Redesigning a nanobody against Mb3439c

A histidine at the end of a helix marked the nanobody's site on Mb3439c, an HTH-type transcriptional regulator from Mycobacterium bovis. Binding was never measured; all structures and outcomes here were computed predictions.

Target sequence: MTTRPATDRRKMPTGREEVAAAILQAATDLFAERGPAATSIRDIAARSKVNHGLVFRHFGTKDQLVGAVLDHLGTKLTRLLHSEAPADIIERALDRHGRVLARALLDGYPVGQLQQRFPNVAELLDAVRPRYDSDLGARLAVAHALALQFGWRLFAPMLRSATGIDELTGDELRLSVNDAVARILEPH

Starting nanobody: QVQLVESGGGVVQPGRSLRLSCAASGFTLSFIYMGWYRQAPGKQRELVARIDNKDGSTNYADSVKGRFTISRDNSKNTMYLQMNSLKPEDTAVYYCAARQGFPFMYPTDYWGQGTQVTVSS

Folding the sequences together gives this model.
Amino acid sequence: MTTRPATDRRKMPTGREEVAAAILQAATDLFAERGPAATSIRDIAARSKVNHGLVFRHFGTKDQLVGAVLDHLGTKLTRLLHSEAPADIIERALDRHGRVLARALLDGYPVGQLQQRFPNVAELLDAVRPRYDSDLGARLAVAHALALQFGWRLFAPMLRSATGIDELTGDELRLSVNDAVARILEPH
Amino acid sequence: QVQLVESGGGVVQPGRSLRLSCAASGFTLSFIYMGWYRQAPGKQRELVARIDNKDGSTNYADSVKGRFTISRDNSKNTMYLQMNSLKPEDTAVYYCAARQGFPFMYPTDYWGQGTQVTVSS
């Protein structure tokens, strides 16, 4: 508790919920900037203006914090989808989430074990499953759709250049990708 | 392809009512929400009313609260805007809009062609 002046109520987080939010925001920013491997708990503590022990107490290990950051980003995406936010704001949030996820995976974090919630994937599976003769067919269709979306999110500059479609606007490409996702999700 | 088709616009006197309809077709996945937007000449397009597809919750612009009611008939894939106590400042082109999306997918916003509503004495 020596890292926060008792009378200073400006930038320093003071309540339990404010501390957790500050830590999450700092970790999210640093993971997007450098990736989890290049970000220490000490870096997060400094950025969020809390002591190192409070990071551990709120979130446990760095692995657990990576999972919490990914869950936080997923929750924010769902909130944005149901808001008046323009599509470009949502796309930037999707890109930020995808970048953190990719960096965590490439840095060797066991993301599938660290995330606690895949409710949106489960919801999509439930919507697709009745249209298929087999459960495996439905699961594969959803997995292919997600793989296509992640592929474009991560590799769009290379894919556009290599296939000669740089002239498409971002909106035109997005519509084309969404149409392809819809076709993948249709039973064959 | 997803299509949104508005109907029900027209010219009416102040204090009268109109009902707009938006028929949706050509979709594989349900929309997250549907809504009505309007654009008066020289002004930016603004939200009038929105209905969330999951729980039916609604959101209205302050200028239309108590006068306009959004609703949806899922059996017909049709959304409605009941516009009561119309005022000259309600004059605009009214657009049906819908947002489609699922996890990790870029959202797609679909728009109708618009229907003119004119309120004049």

Residues were numbered sequentially along each chain, not by an antibody scheme. That histidine, the target's His82, met Ile32 and Tyr33 from the binder's CDR1 loop and Asp52 from CDR2. CDR3 lay against several target helices, among both hydrophobic and polar side chains. Each design was built on the best one so far, the template, and its changes were carried forward only if it became the new template.

After Arg99Leu and Phe102Arg, the binder was predicted to hold the target far more loosely than the template did. Arg99 had hydrogen-bonded to the target's backbone at Ser83 and Ala85, and Phe102 had rested against target Leu124 and Val181. No reliable pose emerged, but removing those bonds and putting a charge on a hydrophobic patch could both have hurt.

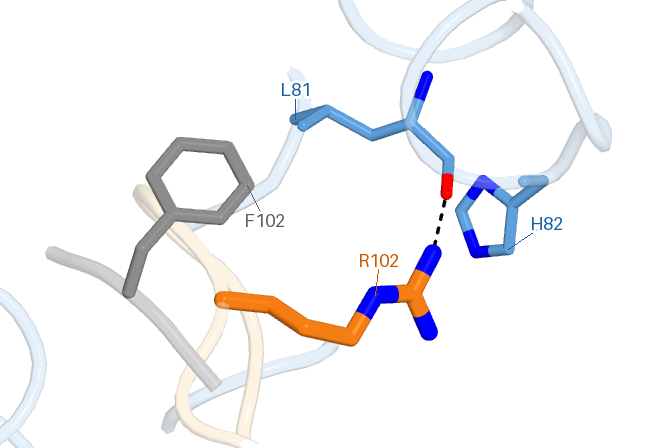
Phe102Arg near target Leu81 and His82, with the old binder laid onto the new pose, the old side chain gray, the new one orange and target residues blue. Throughout, dashed lines are the polar contacts of just the one model drawn; the text goes by what most predictions agree on, which may be fewer bonds.

Asp52Thr with Asp109Trp was a probable impairment, and a large one. Asp52 had hydrogen-bonded to target His82, whereas Asp109 had only grazed target Ala87. The new complex was too uncertain to show which change mattered.

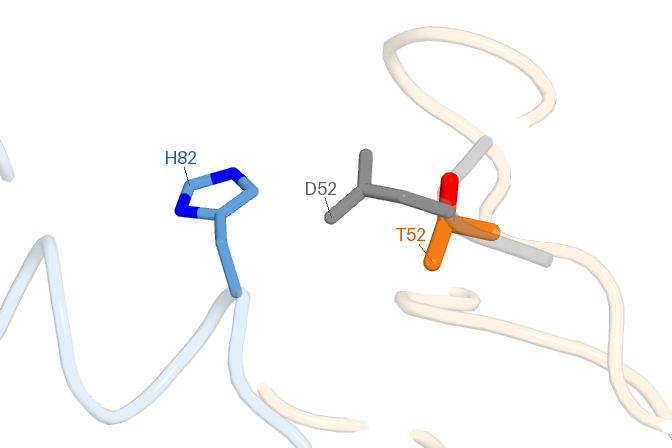
Asp52Thr beside target His82.

Set against the template, Phe102Tyr with Pro107Val was predicted to be far better. Tyr102 left target Leu124 and Val181 for Asn120 and Glu123, hydrogen-bonding to the latter. Val107 kept proline's contacts with target Ala87 and Ile90 and added a backbone hydrogen bond to Glu91, plausibly through the amide hydrogen that proline lacks. Neither change could be credited alone, and the pair became the template.

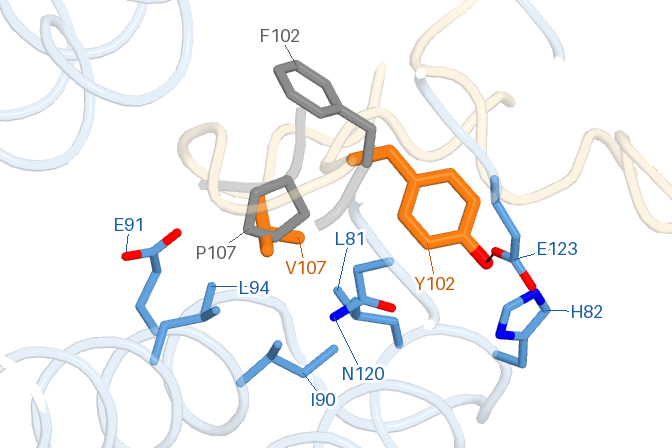
Pro107Val and Phe102Tyr with target Ile90, Glu91, Asn120 and Glu123.

The design with Pro103Gly and Met105Ser showed a gain in predicted affinity. Gly103 traded proline's packing against target Asn120 and Leu124 for a backbone hydrogen bond to Asn120. Ser105 gave up target Asn178 and Val181, kept a backbone bond to Arg153 and added bonds to Gln149. Smaller residues may have let the loop settle against these polar groups. This became the template.

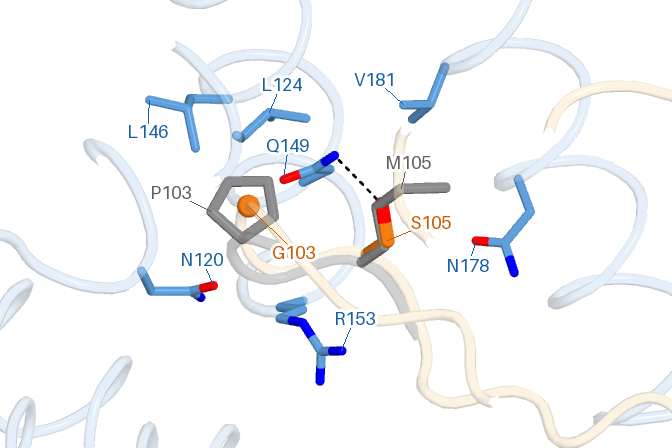
Met105Ser and Pro103Gly with target Asn120, Gln149 and Arg153.

With Gly103His and Tyr106Trp, the modelled grip was looser than the template's. His103 reached target Leu77, His97 and Val121, while Trp106 gained target Trp152 but lost tyrosine's backbone bond to Asn178. The binder's Phe104 also left target Leu94, so the added bulk may have disturbed the loop's fit.

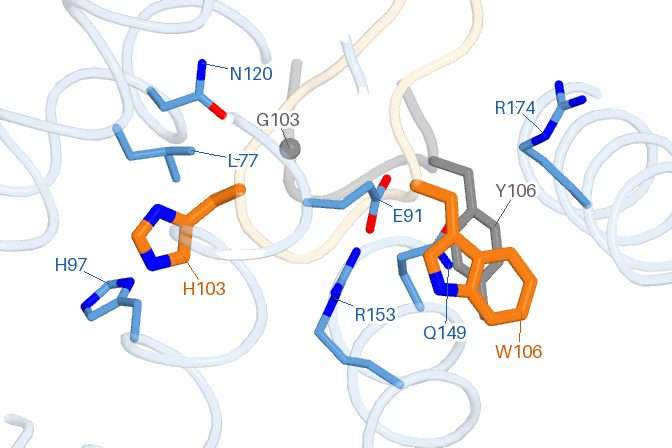
Tyr106Trp and Gly103His with target Glu91, His97, Asn120 and Arg174.

Ser30Gly, Asp52Glu, Lys54Ser and Gly101Asn together were a probable slight improvement. Asn101 settled against target Leu81, which glycine had only brushed, and Glu52 preserved the bond to target His82. Ser54 gave up lysine's contact with target Glu123, and position 30 had no lasting contact either way. Elsewhere, the binder's Tyr102 left target Glu123 and gained Val181 and a backbone bond to Gln149. All four changes entered the template.

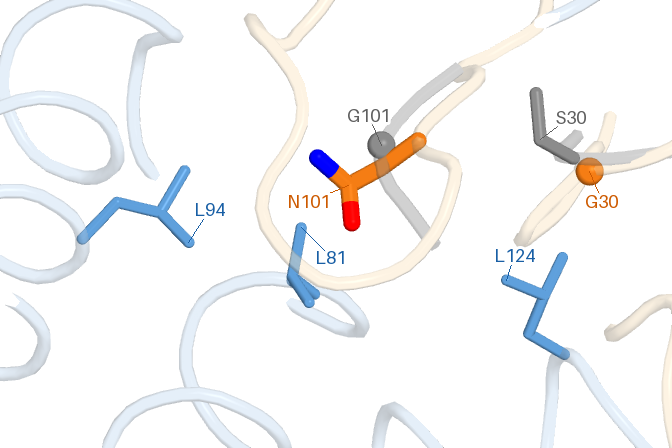
Gly101Asn and Ser30Gly with target Leu81, Leu94 and Leu124.

Compared with that template, Tyr102Phe with Ser105Met was computed to be slightly worse. Phe102 stayed on target Val181 and Leu185 but exchanged Leu124 for Asn178. Met105 reached target Trp152 and Val177 while losing the backbone bond to Arg153, perhaps a poor trade.

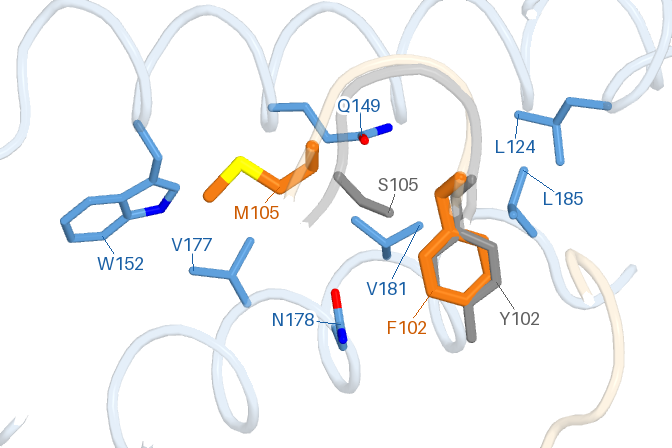
Tyr102Phe and Ser105Met with target Gln149, Trp152, Val177 and Val181.

The design with Glu52Asp and Tyr102Phe showed essentially no change in predicted affinity. Either acid hydrogen-bonded to target His82, and either ring lay against target Leu124, Val181 and Leu185. The tyrosine hydroxyl therefore seemed dispensable in this setting. The template stayed.

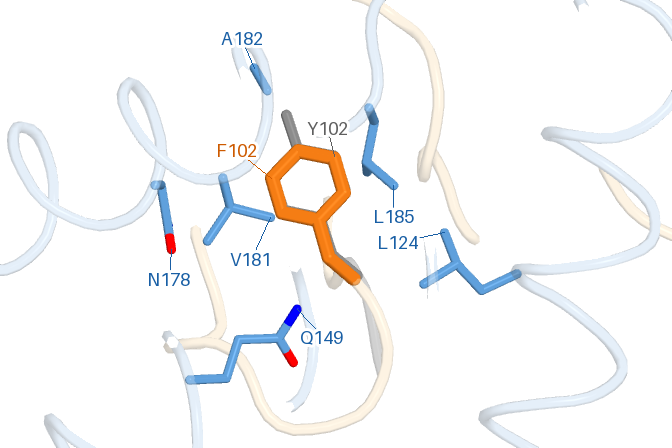
Tyr102Phe with target Leu124, Val181 and Leu185.

After Thr28Ile and Tyr33Phe, the binder was expected to hold on about as tightly as the template. Position 28 made no stable contact in either form. Phe33 still leaned on target His82 but lost the hydrogen bond to the Ser83 backbone, suggesting that this bond contributed little.

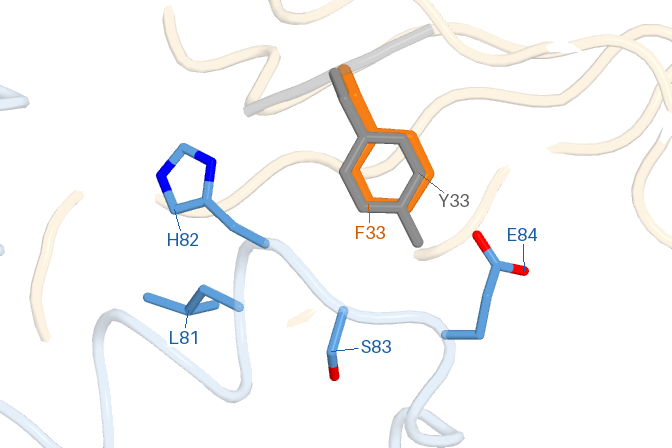
Tyr33Phe with target His82 and Ser83.

Phe27Trp with Glu52Ala was a probable impairment. Trp27 kept target Ala182 and Glu186 and added Arg131, but alanine could not replace the acid's hydrogen bond to target His82. The binder's Tyr37 also lost target Glu84. These polar losses offered a plausible explanation, though the larger ring could have contributed.

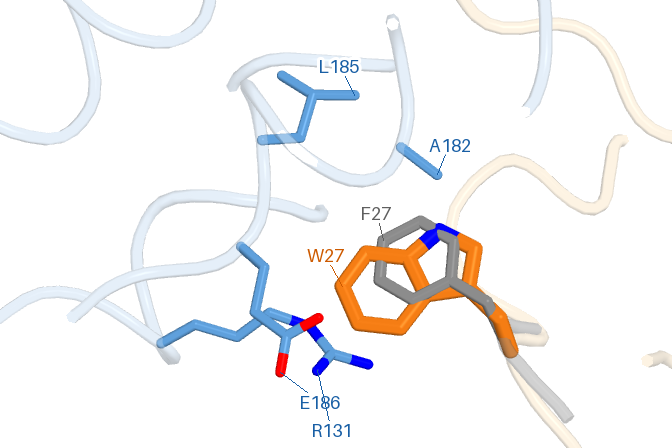
Phe27Trp with target Arg131, Ala182 and Glu186.

Relative to the template, Tyr102Phe with Gly103Glu was predicted to be worse. Phe102 kept its hydrophobic partners but lost its backbone bond to target Gln149. Glu103 bonded to target Asn120 through its side chain instead of its backbone and pressed against Val121 and Leu146. Since Phe102 had been tolerated earlier, a charge in these greasy surroundings was the likelier cause.

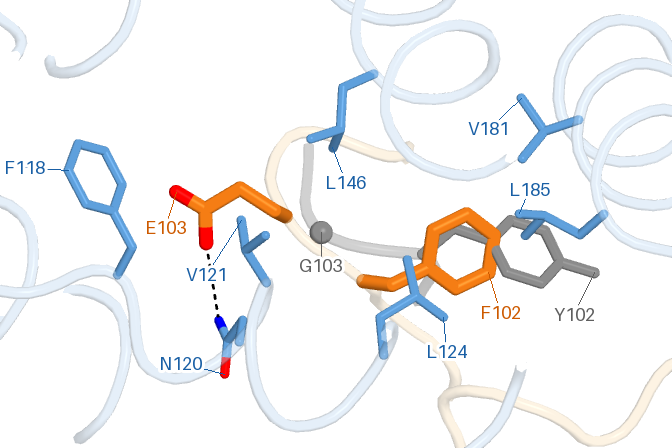
Tyr102Phe and Gly103Glu with target Asn120, Val121, Leu146 and Val181.

The design with Phe31Ile, Tyr102Trp, Gly103Asn and Ser105Ala left predicted affinity about unchanged. Position 31 still had no steady partner. Trp102 extended the ring's packing to target Ala145 and Leu146, and Asn103 also touched Leu146. Backbone bonds to target Asn120 and Gln149 disappeared, although Ala105 kept the one to Arg153. Broader packing may have offset the lost bonds, and the template was retained.

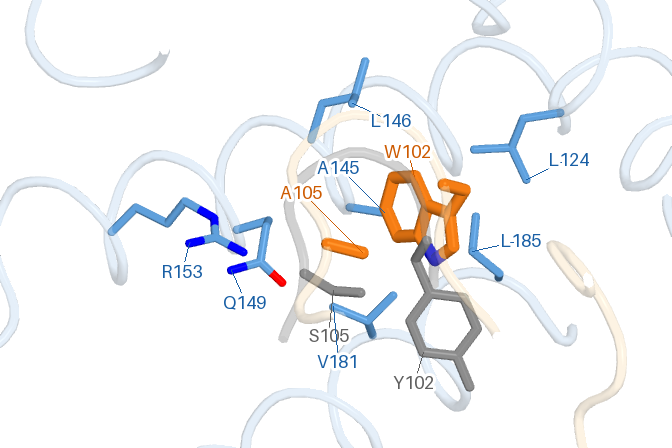
Tyr102Trp and Ser105Ala with target Ala145, Leu146, Gln149 and Arg153.

With Ser54Lys, Tyr102His, Gly103Glu and Ser105Ala, the modelled hold was far looser than the template's. Lys54 only skimmed the target, and Ala105 lost its backbone bond to target Gln149. The smaller, more polar His102 gave up target Leu124 and Leu185, while Glu103 again sat against target Val121 and Leu146. Reduced packing may have compounded an awkwardly placed charge.

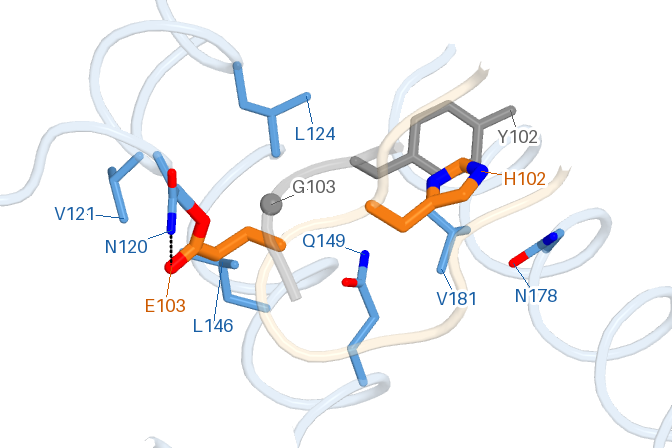
Tyr102His and Gly103Glu with target Val121, Leu124, Leu146 and Val181.

Gly103Pro with Ser105Ala was a probable impairment. Proline added packing against target Val121, Leu124 and Leu146 but lacked glycine's backbone bond to Asn120. The binder's Ala105 and Tyr102 both lost backbone bonds to target Gln149. A stiffer loop may have been less able to reach these partners.

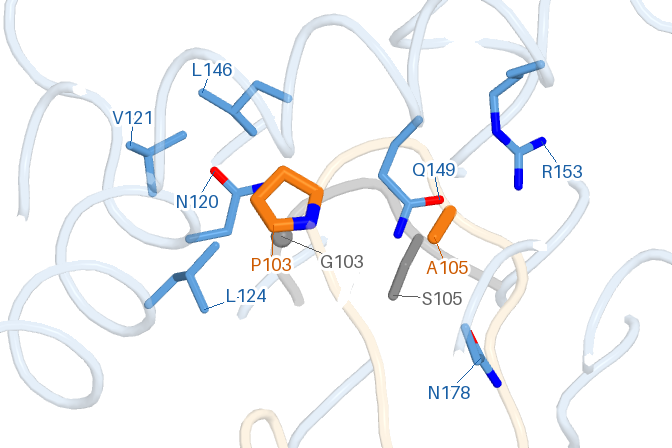
Gly103Pro and Ser105Ala with target Asn120, Leu124, Gln149 and Arg153.

Against the template, Gln100Arg, Tyr102His, Gly103Glu and Ser105Ala were computed to be far worse. Gln100 had made no lasting contact, whereas the other three positions had supplied backbone bonds to target Asn120, Gln149 and Arg153. No trustworthy pose was available to explain the loss, though those three changes had also fared badly together alongside Ser54Lys.

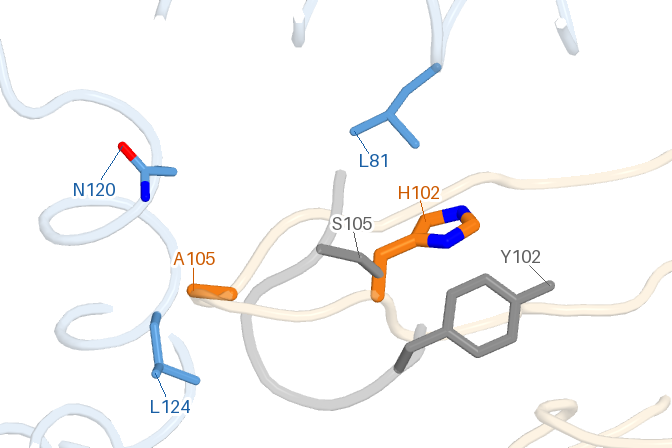
Tyr102His and Ser105Ala near target Leu81, Asn120 and Leu124, with the old binder laid onto the new pose.

The design with Asn101Gly and Gly103Asn showed a loss in predicted affinity. Gly101 left target Leu81 and took over the backbone bond to Asn120, while Asn103 touched target Val121 and bonded to the Pro119 backbone. The binder's Arg99 also lost target Ile90, suggesting that the loop had shifted into a poorer fit.

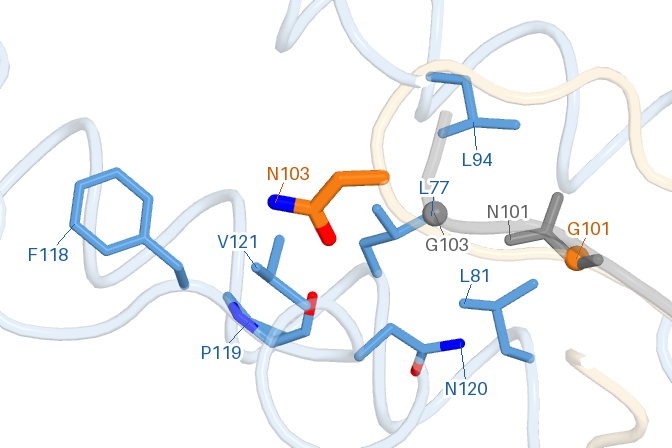
Gly103Asn and Asn101Gly with target Leu81, Pro119, Asn120 and Val121.

The best design overall was the sixth, carrying Ser30Gly, Asp52Glu, Lys54Ser, Gly101Asn, Phe102Tyr, Pro103Gly, Met105Ser and Pro107Val. It was predicted to bind far better than the starting nanobody, with a confidently modelled interface.

Final sequence: QVQLVESGGGVVQPGRSLRLSCAASGFTLGFIYMGWYRQAPGKQRELVARIENSDGSTNYADSVKGRFTISRDNSKNTMYLQMNSLKPEDTAVYYCAARQNYGFSYVTDYWGQGTQVTVSS

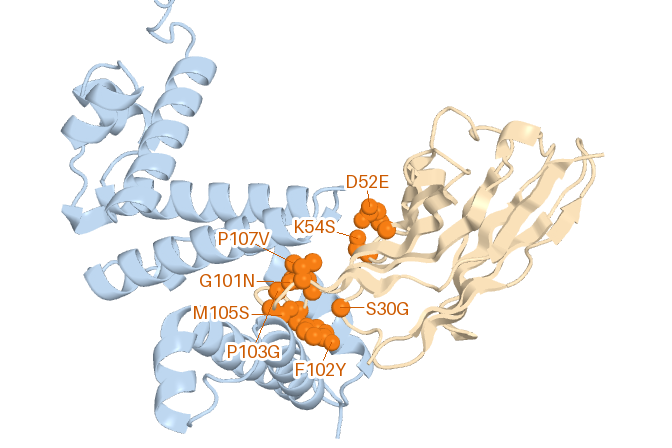
The whole final complex, with the target pale blue, the binder pale orange and side chains that differ from the start as orange spheres.

The predictions favored a CDR3 that combined aromatic packing with backbone hydrogen bonds. At binder position 102, tyrosine, phenylalanine or tryptophan could cover the target's Leu124, Val181 and Leu185. Small Gly103 and Ser105 suited backbone bonding to target Asn120, Gln149 and Arg153. Val107, which arrived with Tyr102 in the largest gain, offered its backbone to target Glu91. The binder also retained Phe104 against target Leu94, His97 and Phe150, and Tyr106 against target Arg174 and Val177, though neither was tested alone.

Around target His82 and the following loop, the favored binder had an acid at 52, an aromatic ring at 33 and arginine at 99. The predictions disfavored designs that removed that acid or arginine, put histidine or arginine at 102, or put glutamate, histidine or proline at 103, where asparagine was tolerated in one combination but not another. Because every design combined changes, these preferences remained inferences about individual positions.